A binder that settles against an exposed helix has to cover its nonpolar side chains while accommodating the charged and polar groups that lie among them. The ADF-H domain-containing protein from Trichoplax posed this problem with a helical surface that mixed isoleucine, methionine, valine and alanine with serine, lysine and glutamate. All structures and binding effects described here came from computation, and none was measured in an experiment.

Target sequence: MTSGVTLGENVLSTYDDCQLRHKYKFILFKLNDNKTQIVVEDAVTEGSYEDLLARLPEDDGRFAVYDFQYFTADGGERNKLVLIAWVPDTAKIKVKMVYASSKENLKKELNGIHLHVQATDKDELDKDDILSKLSAGGSK

Starting binder sequence: SEEELSEEELEELREDLREFREYVEYYRRLARRAKNPEQREFYYRIFREVRREFLEYLARKMRRFRRR

A model of the two together, with the target as the first chain:
Amino acid sequence: MTSGVTLGENVLSTYDDCQLRHKYKFILFKLNDNKTQIVVEDAVTEGSYEDLLARLPEDDGRFAVYDFQYFTADGGERNKLVLIAWVPDTAKIKVKMVYASSKENLKKELNGIHLHVQATDKDELDKDDILSKLSAGGSK
Amino acid sequence: SEEELSEEELEELREDLREFREYVEYYRRLARRAKNPEQREFYYRIFREVRREFLEYLARKMRRFRRR
């Protein structure tokens, strides 16, 4: 009974597979039916950022981790993980409150996230805006 | 505005407020009982973020009520 919502059994191992082994392009997390746990909804090996966006529901929350890839001018490959907290305006108040509190638990447990983004609509998840923040926010 | 809310709208607001208070009271108590400043700040941050979400929700809801 610590924070009200716990991480489900496979959350950390799935994230480790993504972070350490680059196994997944993105992971979707959701609350279970009684809103006591964050669980893995899907872990996608190959998929676009647009595929992730298409899965975000219009009236419920989600968390997602996406592995953004870009290349430096000399051809070096960089991968940076982004944690997305999707909490649309149309979600019920209980959902909004539980996702807000759960975000802090996830941020505490998921190491190696380069950028945290919270969005209430998809305009706040524009791919080019995120890539710009990833390239500008770190040391070059 | 200053217009009166319907009885249904008032009951909905009361339920929203009760749910908010019940949800955050747990975290407020944890913050007061925290064993160190870092744990206390963590629980206060949860409370503040939940309160922010709730206040934004109420603001949007009140605008919709006035446009009914």

The 68-residue binder presented two helices to the target. The first laid aromatic side chains against the target's Met97, Val98 and Ser101 and reached Ser3, near its amino terminus. The second ran alongside the target from Lys108 to Ile93 and the loop residue Asp89. Each mutant was built from, and compared with, the best design up to that point, called the reference.

The mutant Y23S/E49H/R60P altered three contact residues of the starting binder. Tyr23 had rested on the target's Met97 and Val98 and hydrogen-bonded to Ser101. Glu49 had formed a salt bridge with the target's Lys103 while lying close to the like-charged Glu104, and Arg60 had paired with Asp89. This mutant was a poorer predicted binder, and it could not be placed reliably on the target. Losing an aromatic ring, giving up salt bridges and putting proline in a helix were all plausible causes, but they could not be separated.

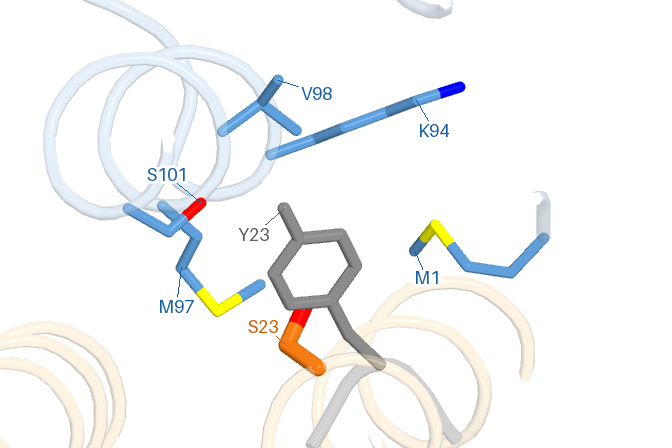
Y23S near the target's Met97, Val98 and Ser101, with the old side chain gray, the new one orange and target residues blue. Only one of the repeated predictions is pictured each time, with dashes for its possible hydrogen bonds; the description keeps to bonds found in a majority of the models.

Y26W enlarged a ring on the binder's first helix that had touched the target's Ser3. The modelled interaction stayed about the same, and the change was not kept. Tryptophan reached Met1 as well as Ser3, while the binder's Glu53 lost a hydrogen bond to the target's Gln118. Extra surface against a chain end, which is often mobile, apparently counted for little.

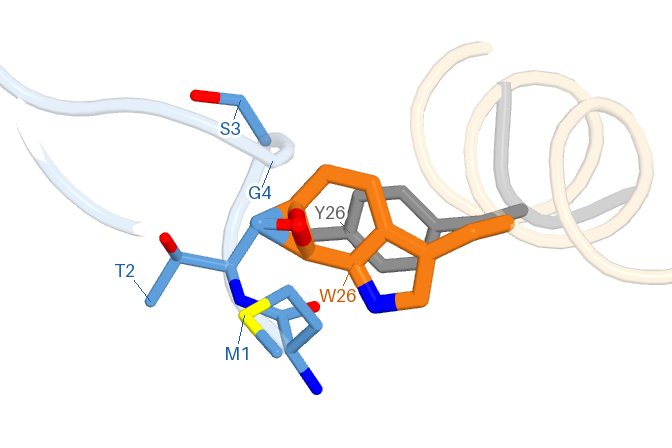
Y26W beside the target's Met1, Thr2 and Ser3.

On the second helix, F42Q replaced a phenylalanine that had lain against the target's Glu104 and Lys108. The result was a poorer predicted binder with no dependable docked position. Although both target residues are charged, their side chains have hydrocarbon stems, and a flat ring probably covered these better than a flexible amide could.

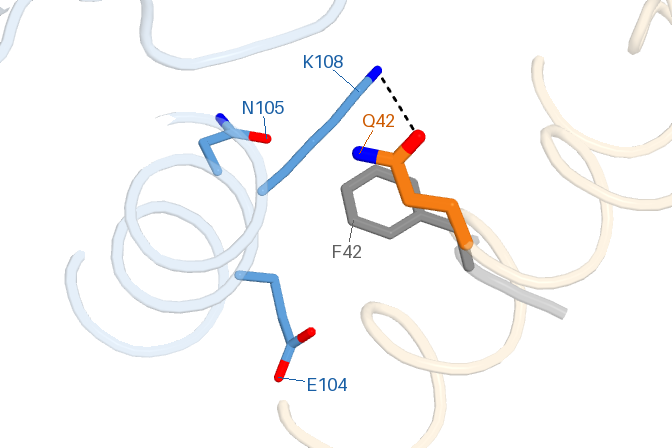
F42Q with the target's Glu104, Asn105 and Lys108.

Y23W/F42H/R45Y exchanged two of the binder's rings, Tyr23 over the target's Met97, Val98 and Ser101 and Phe42 against Glu104 and Lys108. It also removed Arg45, a salt-bridge partner of the target's Glu104. The modelled interaction got weaker, and the binding geometry was again uncertain. Three aromatic replacements did not preserve the fit, though no one of them could be blamed.

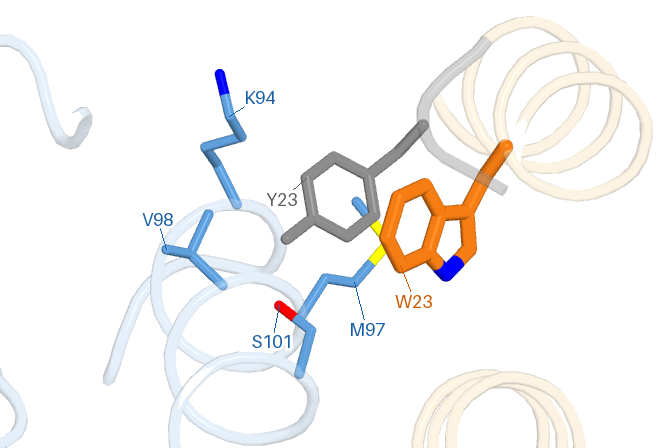
Y23W near the target's Met97, Val98 and Ser101, with the mutant superimposed on the earlier design's pose.

In D16E/E22M/E49N, the binder gave up Asp16, which had only grazed the target's Ile93, Glu22, which had no consistent contact, and Glu49, which sat by the target's Lys103 and Glu104. This mutant was a much better predicted binder and became the reference. The longer Glu16 now lay against Ile93, Met22 made no regular contact, and Asn49 hydrogen-bonded to the backbone of the target's Ala100. The binder's Glu19 also reached Ile93, and its Val50 and Glu53 met Ala100, although Tyr23 lost its hold on Ser101. A neutral amide at position 49 may have relieved repulsion from Glu104 and let the helices sit closer, but the gain belonged to the three changes together.

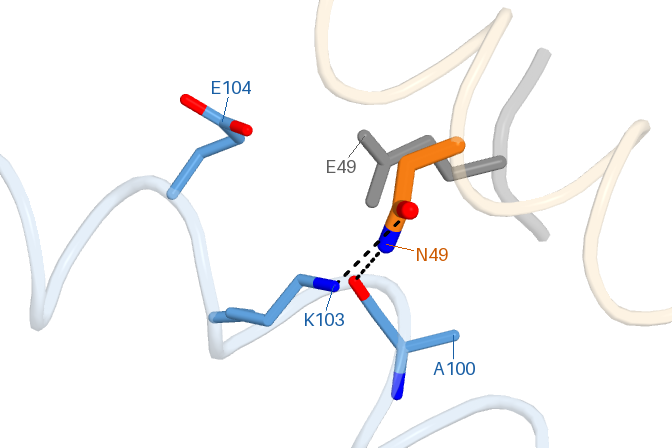
E49N beside the target's Ala100, Lys103 and Glu104.

F42T put a short, branched side chain in place of the ring, which in the new reference touched the target's Glu104, Asn105 and Lys108. The modelled interaction weakened. Threonine made no lasting contact, the binder's Arg45 and Ile46 stopped packing against Glu104, and Asn49 lost its backbone hydrogen bond. New hydrogen bonds from the binder's Tyr23 and Tyr27 did not compensate. The ring seemed to help seat the neighboring turns of its helix.

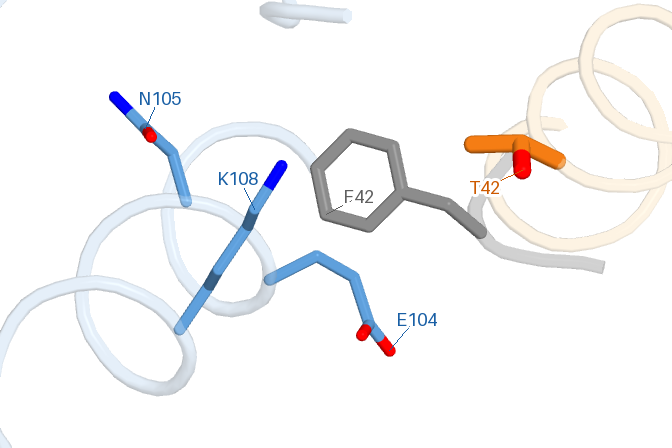
F42T with the target's Glu104, Asn105 and Lys108.

Y26H changed a binder tyrosine that by now had no regular contact with the target. It gave a better predicted binder and was carried forward. Histidine lay against the target's Met1 and Thr2 and hydrogen-bonded to the Thr2 backbone, while the binder's Leu30 gained a contact with Ser3. Since tryptophan had reached the same chain end without benefit, albeit in an earlier background, a compact ring with a suitably placed nitrogen may have mattered more than size.

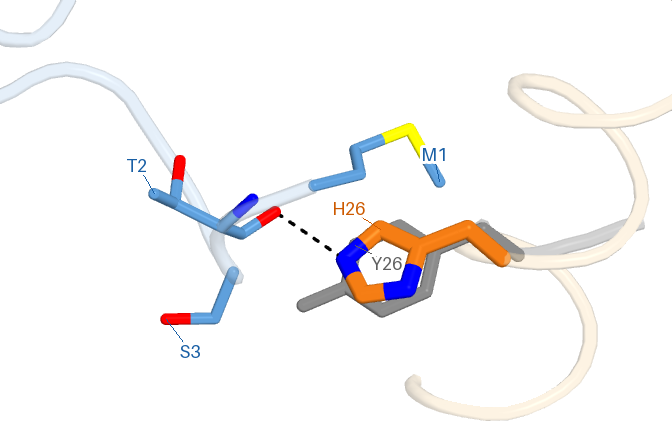
Y26H beside the target's Met1, Thr2 and Ser3.

R45Q/V50M/R60Y acted along the binder's second helix. Arg45 and Arg60 had formed salt bridges with the target's Glu104 and Asp89, and Val50 had nestled among Met97, Ala100 and Ser101. The modelled interaction became much weaker, and no trustworthy arrangement of the complex emerged. Both ion pairs had been removed, and methionine may have been too long for the space that valine filled, but their separate costs were unknown.

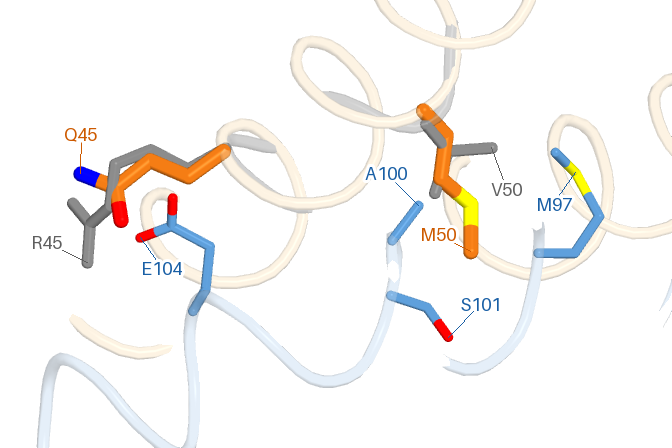
V50M and R45Q near the target's Met97, Ala100, Ser101 and Glu104, with the mutant superimposed on the earlier design's pose.

F42M substituted a flexible, nonpolar chain for the binder's ring against the target's Glu104, Asn105 and Lys108. This was a far poorer predicted binder. Methionine held no consistent contact, and farther along the helix the binder's Phe54 parted from the target's Met97. Hydrophobicity alone was apparently insufficient, which suggested that the rigid, flat shape of phenylalanine mattered.

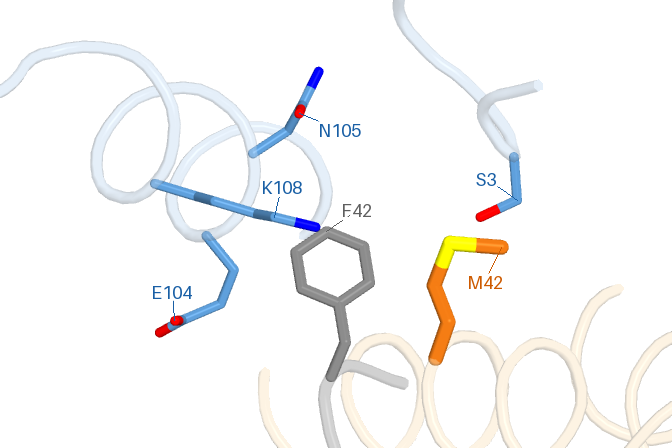
F42M with the target's Glu104, Asn105 and Lys108.

F42Y added a single hydroxyl to the same ring on that three-residue patch of the target. The modelled interaction got much weaker. Tyrosine touched only Glu104, the binder's Asn49 traded its bond to the Ala100 backbone for one to Glu104, and its Phe54 left Met97. The hydroxyl probably could not be accommodated without displacing the ring, so aromatic character was not sufficient either.

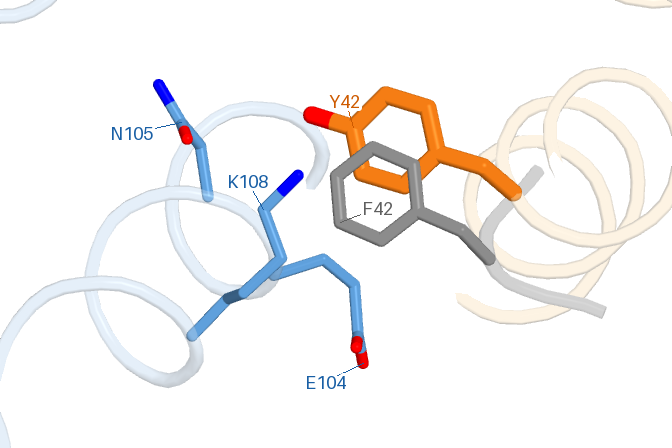
F42Y with the target's Glu104, Asn105 and Lys108.

F42W/N49Q/F54S combined a larger ring at that patch with two other changes to the binder. Asn49 had bonded to the backbone of the target's Ala100, and Phe54 had covered Ile93 and Met97. A much poorer predicted binder resulted, with its position on the target unresolved. Crowding at position 42, an overlong amide at 49 and the loss of nonpolar cover at 54 could each have contributed.

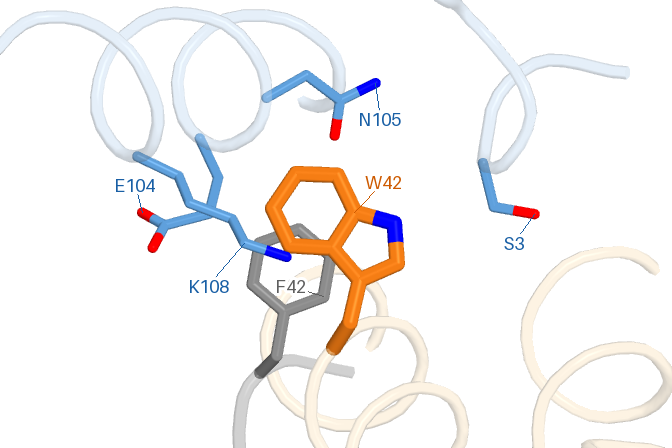
F42W with the target's Glu104, Asn105 and Lys108.

E53V removed a binder glutamate that had touched the target's Ala100 and formed a salt bridge with Lys103. The modelled interaction got stronger, and this mutant became the reference. Valine kept the Ala100 contact without the ion pair. Elsewhere, the binder's Glu19 gained a salt bridge with the target's Lys94, Tyr23 regained contact with Ser101 and Tyr43 reached Ser3, while a few other contacts lapsed. A small nonpolar group likely suited the alanine methyl better than a carboxylate, which is costly to strip of water.

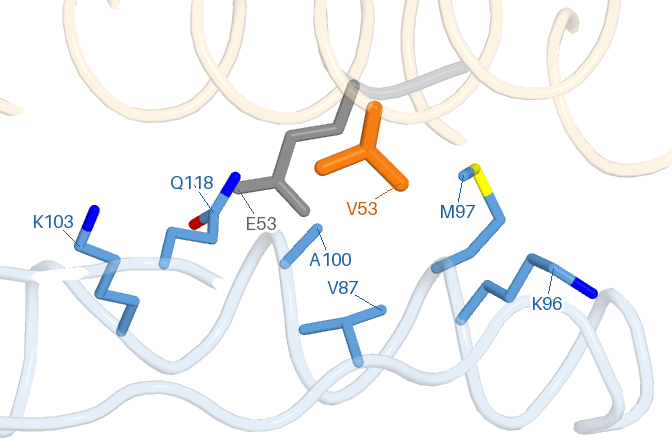
E53V among the target's Lys96, Met97, Ala100 and Lys103.

Back on the binder's first helix, F20L replaced a ring that had rested on the target's Met97. It yielded a poorer predicted binder. Leucine touched both Ile93 and Met97, but the binder's Glu16 and Glu19 came away from Ile93, and Glu19 no longer packed against Lys94. The branched side chain may have shifted this part of the helix, gaining a contact at its neighbors' expense.

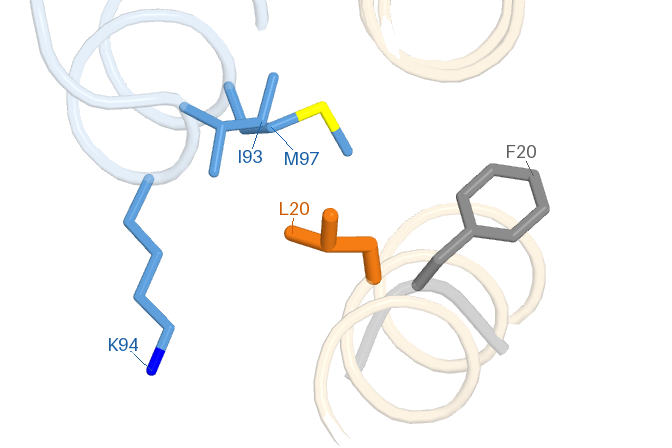
F20L near the target's Ile93, Lys94 and Met97, with the old binder superimposed on the new pose.

E11R reversed the charge of a binder residue that had no steady partner on the target. The modelled interaction was essentially unchanged, and the reference was retained. Arginine found no partner either, and the only loss was the contact between the binder's Tyr43 and the target's Ser3. This charge was presumably too far from the interface to matter.

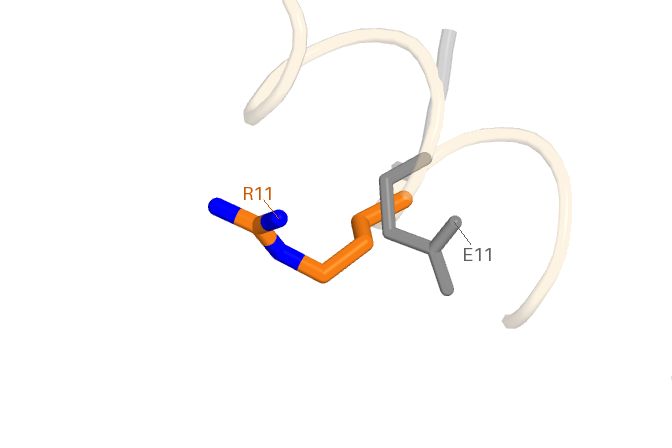
E11R, with no target residue close enough to be drawn.

Y23F took the hydroxyl off the binder ring that lay across the target's Met97, Val98 and Ser101. The mutant was a far poorer predicted binder. Phenylalanine touched the same three residues, yet the binder's Asn49 lost hydrogen bonds to the target's Ala100 backbone and Gln118, and Glu19 left Ile93. The binder's Arg52 also approached the like-charged Lys103 of the target. Tyr23 had no steady hydrogen bond to Ser101 in this reference, so the local contacts did not explain the loss. The hydroxyl may have influenced how the whole binder sat.

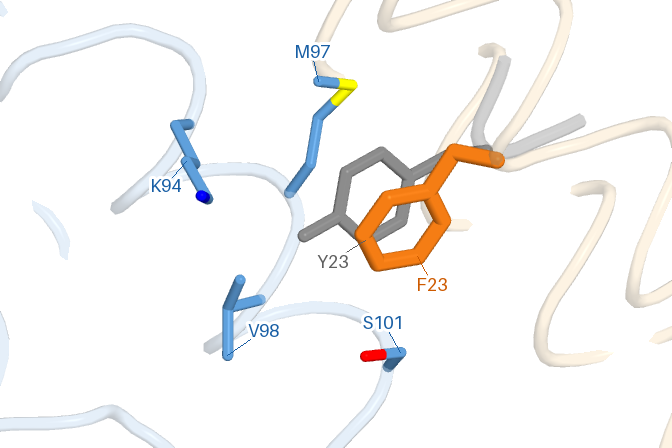
Y23F over the target's Met97, Val98 and Ser101.

R67A shortened a side chain near the binder's carboxyl terminus that had not engaged the target. It was neither a better nor a poorer predicted binder and was set aside. Alanine likewise stayed out of the interface, and a renewed contact between the binder's Leu30 and the target's Ser3 brought no evident benefit.

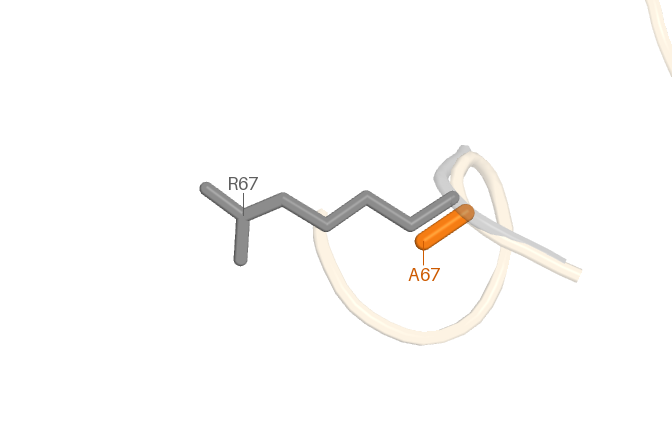
R67A, with no target residue near enough to be shown.

Q39S shortened a side chain early in the binder's second helix, also without a regular target contact. The modelled interaction became much weaker. Serine made no steady contact itself, but the binder's Asn49 exchanged its bonds to the target's Ala100 backbone and Gln118 for one to Glu104, and Glu19 left Ile93. Serine favors helices less than glutamine does and may have disturbed the binder's shape, although the contacts did not establish a cause.

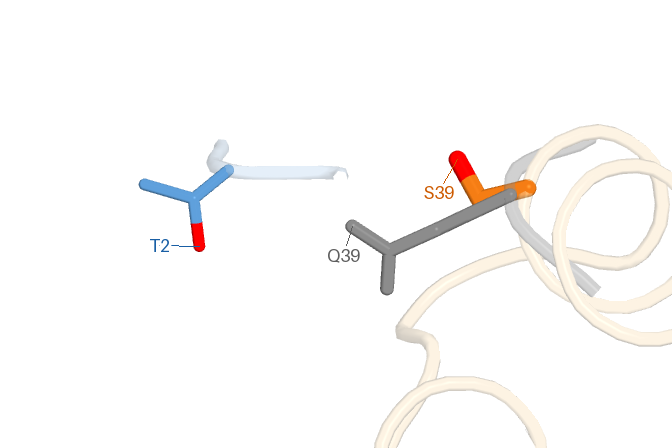
Q39S with the target's Thr2.

The best design overall was therefore the reference carrying D16E/E22M/Y26H/E49N/E53V. It was a much better predicted binder than the starting design, and its interface was modelled with confidence. The binder's His26 no longer made a steady target contact in this complex, so its earlier hydrogen bond was not a fixed feature.

Final binder sequence: SEEELSEEELEELREELREFRMYVEHYRRLARRAKNPEQREFYYRIFRNVRRVFLEYLARKMRRFRRR

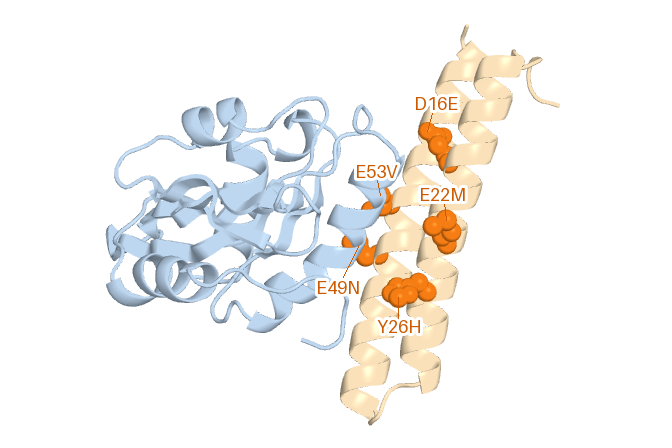
The final complex, with the target pale blue, the binder pale orange and side chains that differ from the start shown as orange spheres.

For this target, the predictions favored aromatic side chains of particular shapes along the helical surface. The binder did best with Phe42 against the target's Glu104, Asn105 and Lys108, Tyr23 across Met97, Val98 and Ser101, and Phe20 on Met97. Around the target's small Ala100, the favored design used compact, uncharged residues, with Val50 and Val53 for packing and Asn49 for hydrogen bonds to the Ala100 backbone and Gln118. The binder's Glu16, Glu19 and Phe54 covered the target's Ile93, its Tyr27 and Ile46 met Ser101, and histidine was preferred at position 26. Salt bridges joined the binder's Glu19, Arg45 and Arg60 to the target's Lys94, Glu104 and Asp89, though none was tested alone.

The predictions argued against every replacement tried for the binder's Phe42, against even conservative changes at Tyr23 and Phe20, and against serine at position 39. They also disfavored a carboxylate at position 53 and, less certainly, at 49, while the changes at 11 and 67 made little difference. Above all, they favored keeping the three rings seated and the binder's surface beside the target's Ala100 compact and neutral.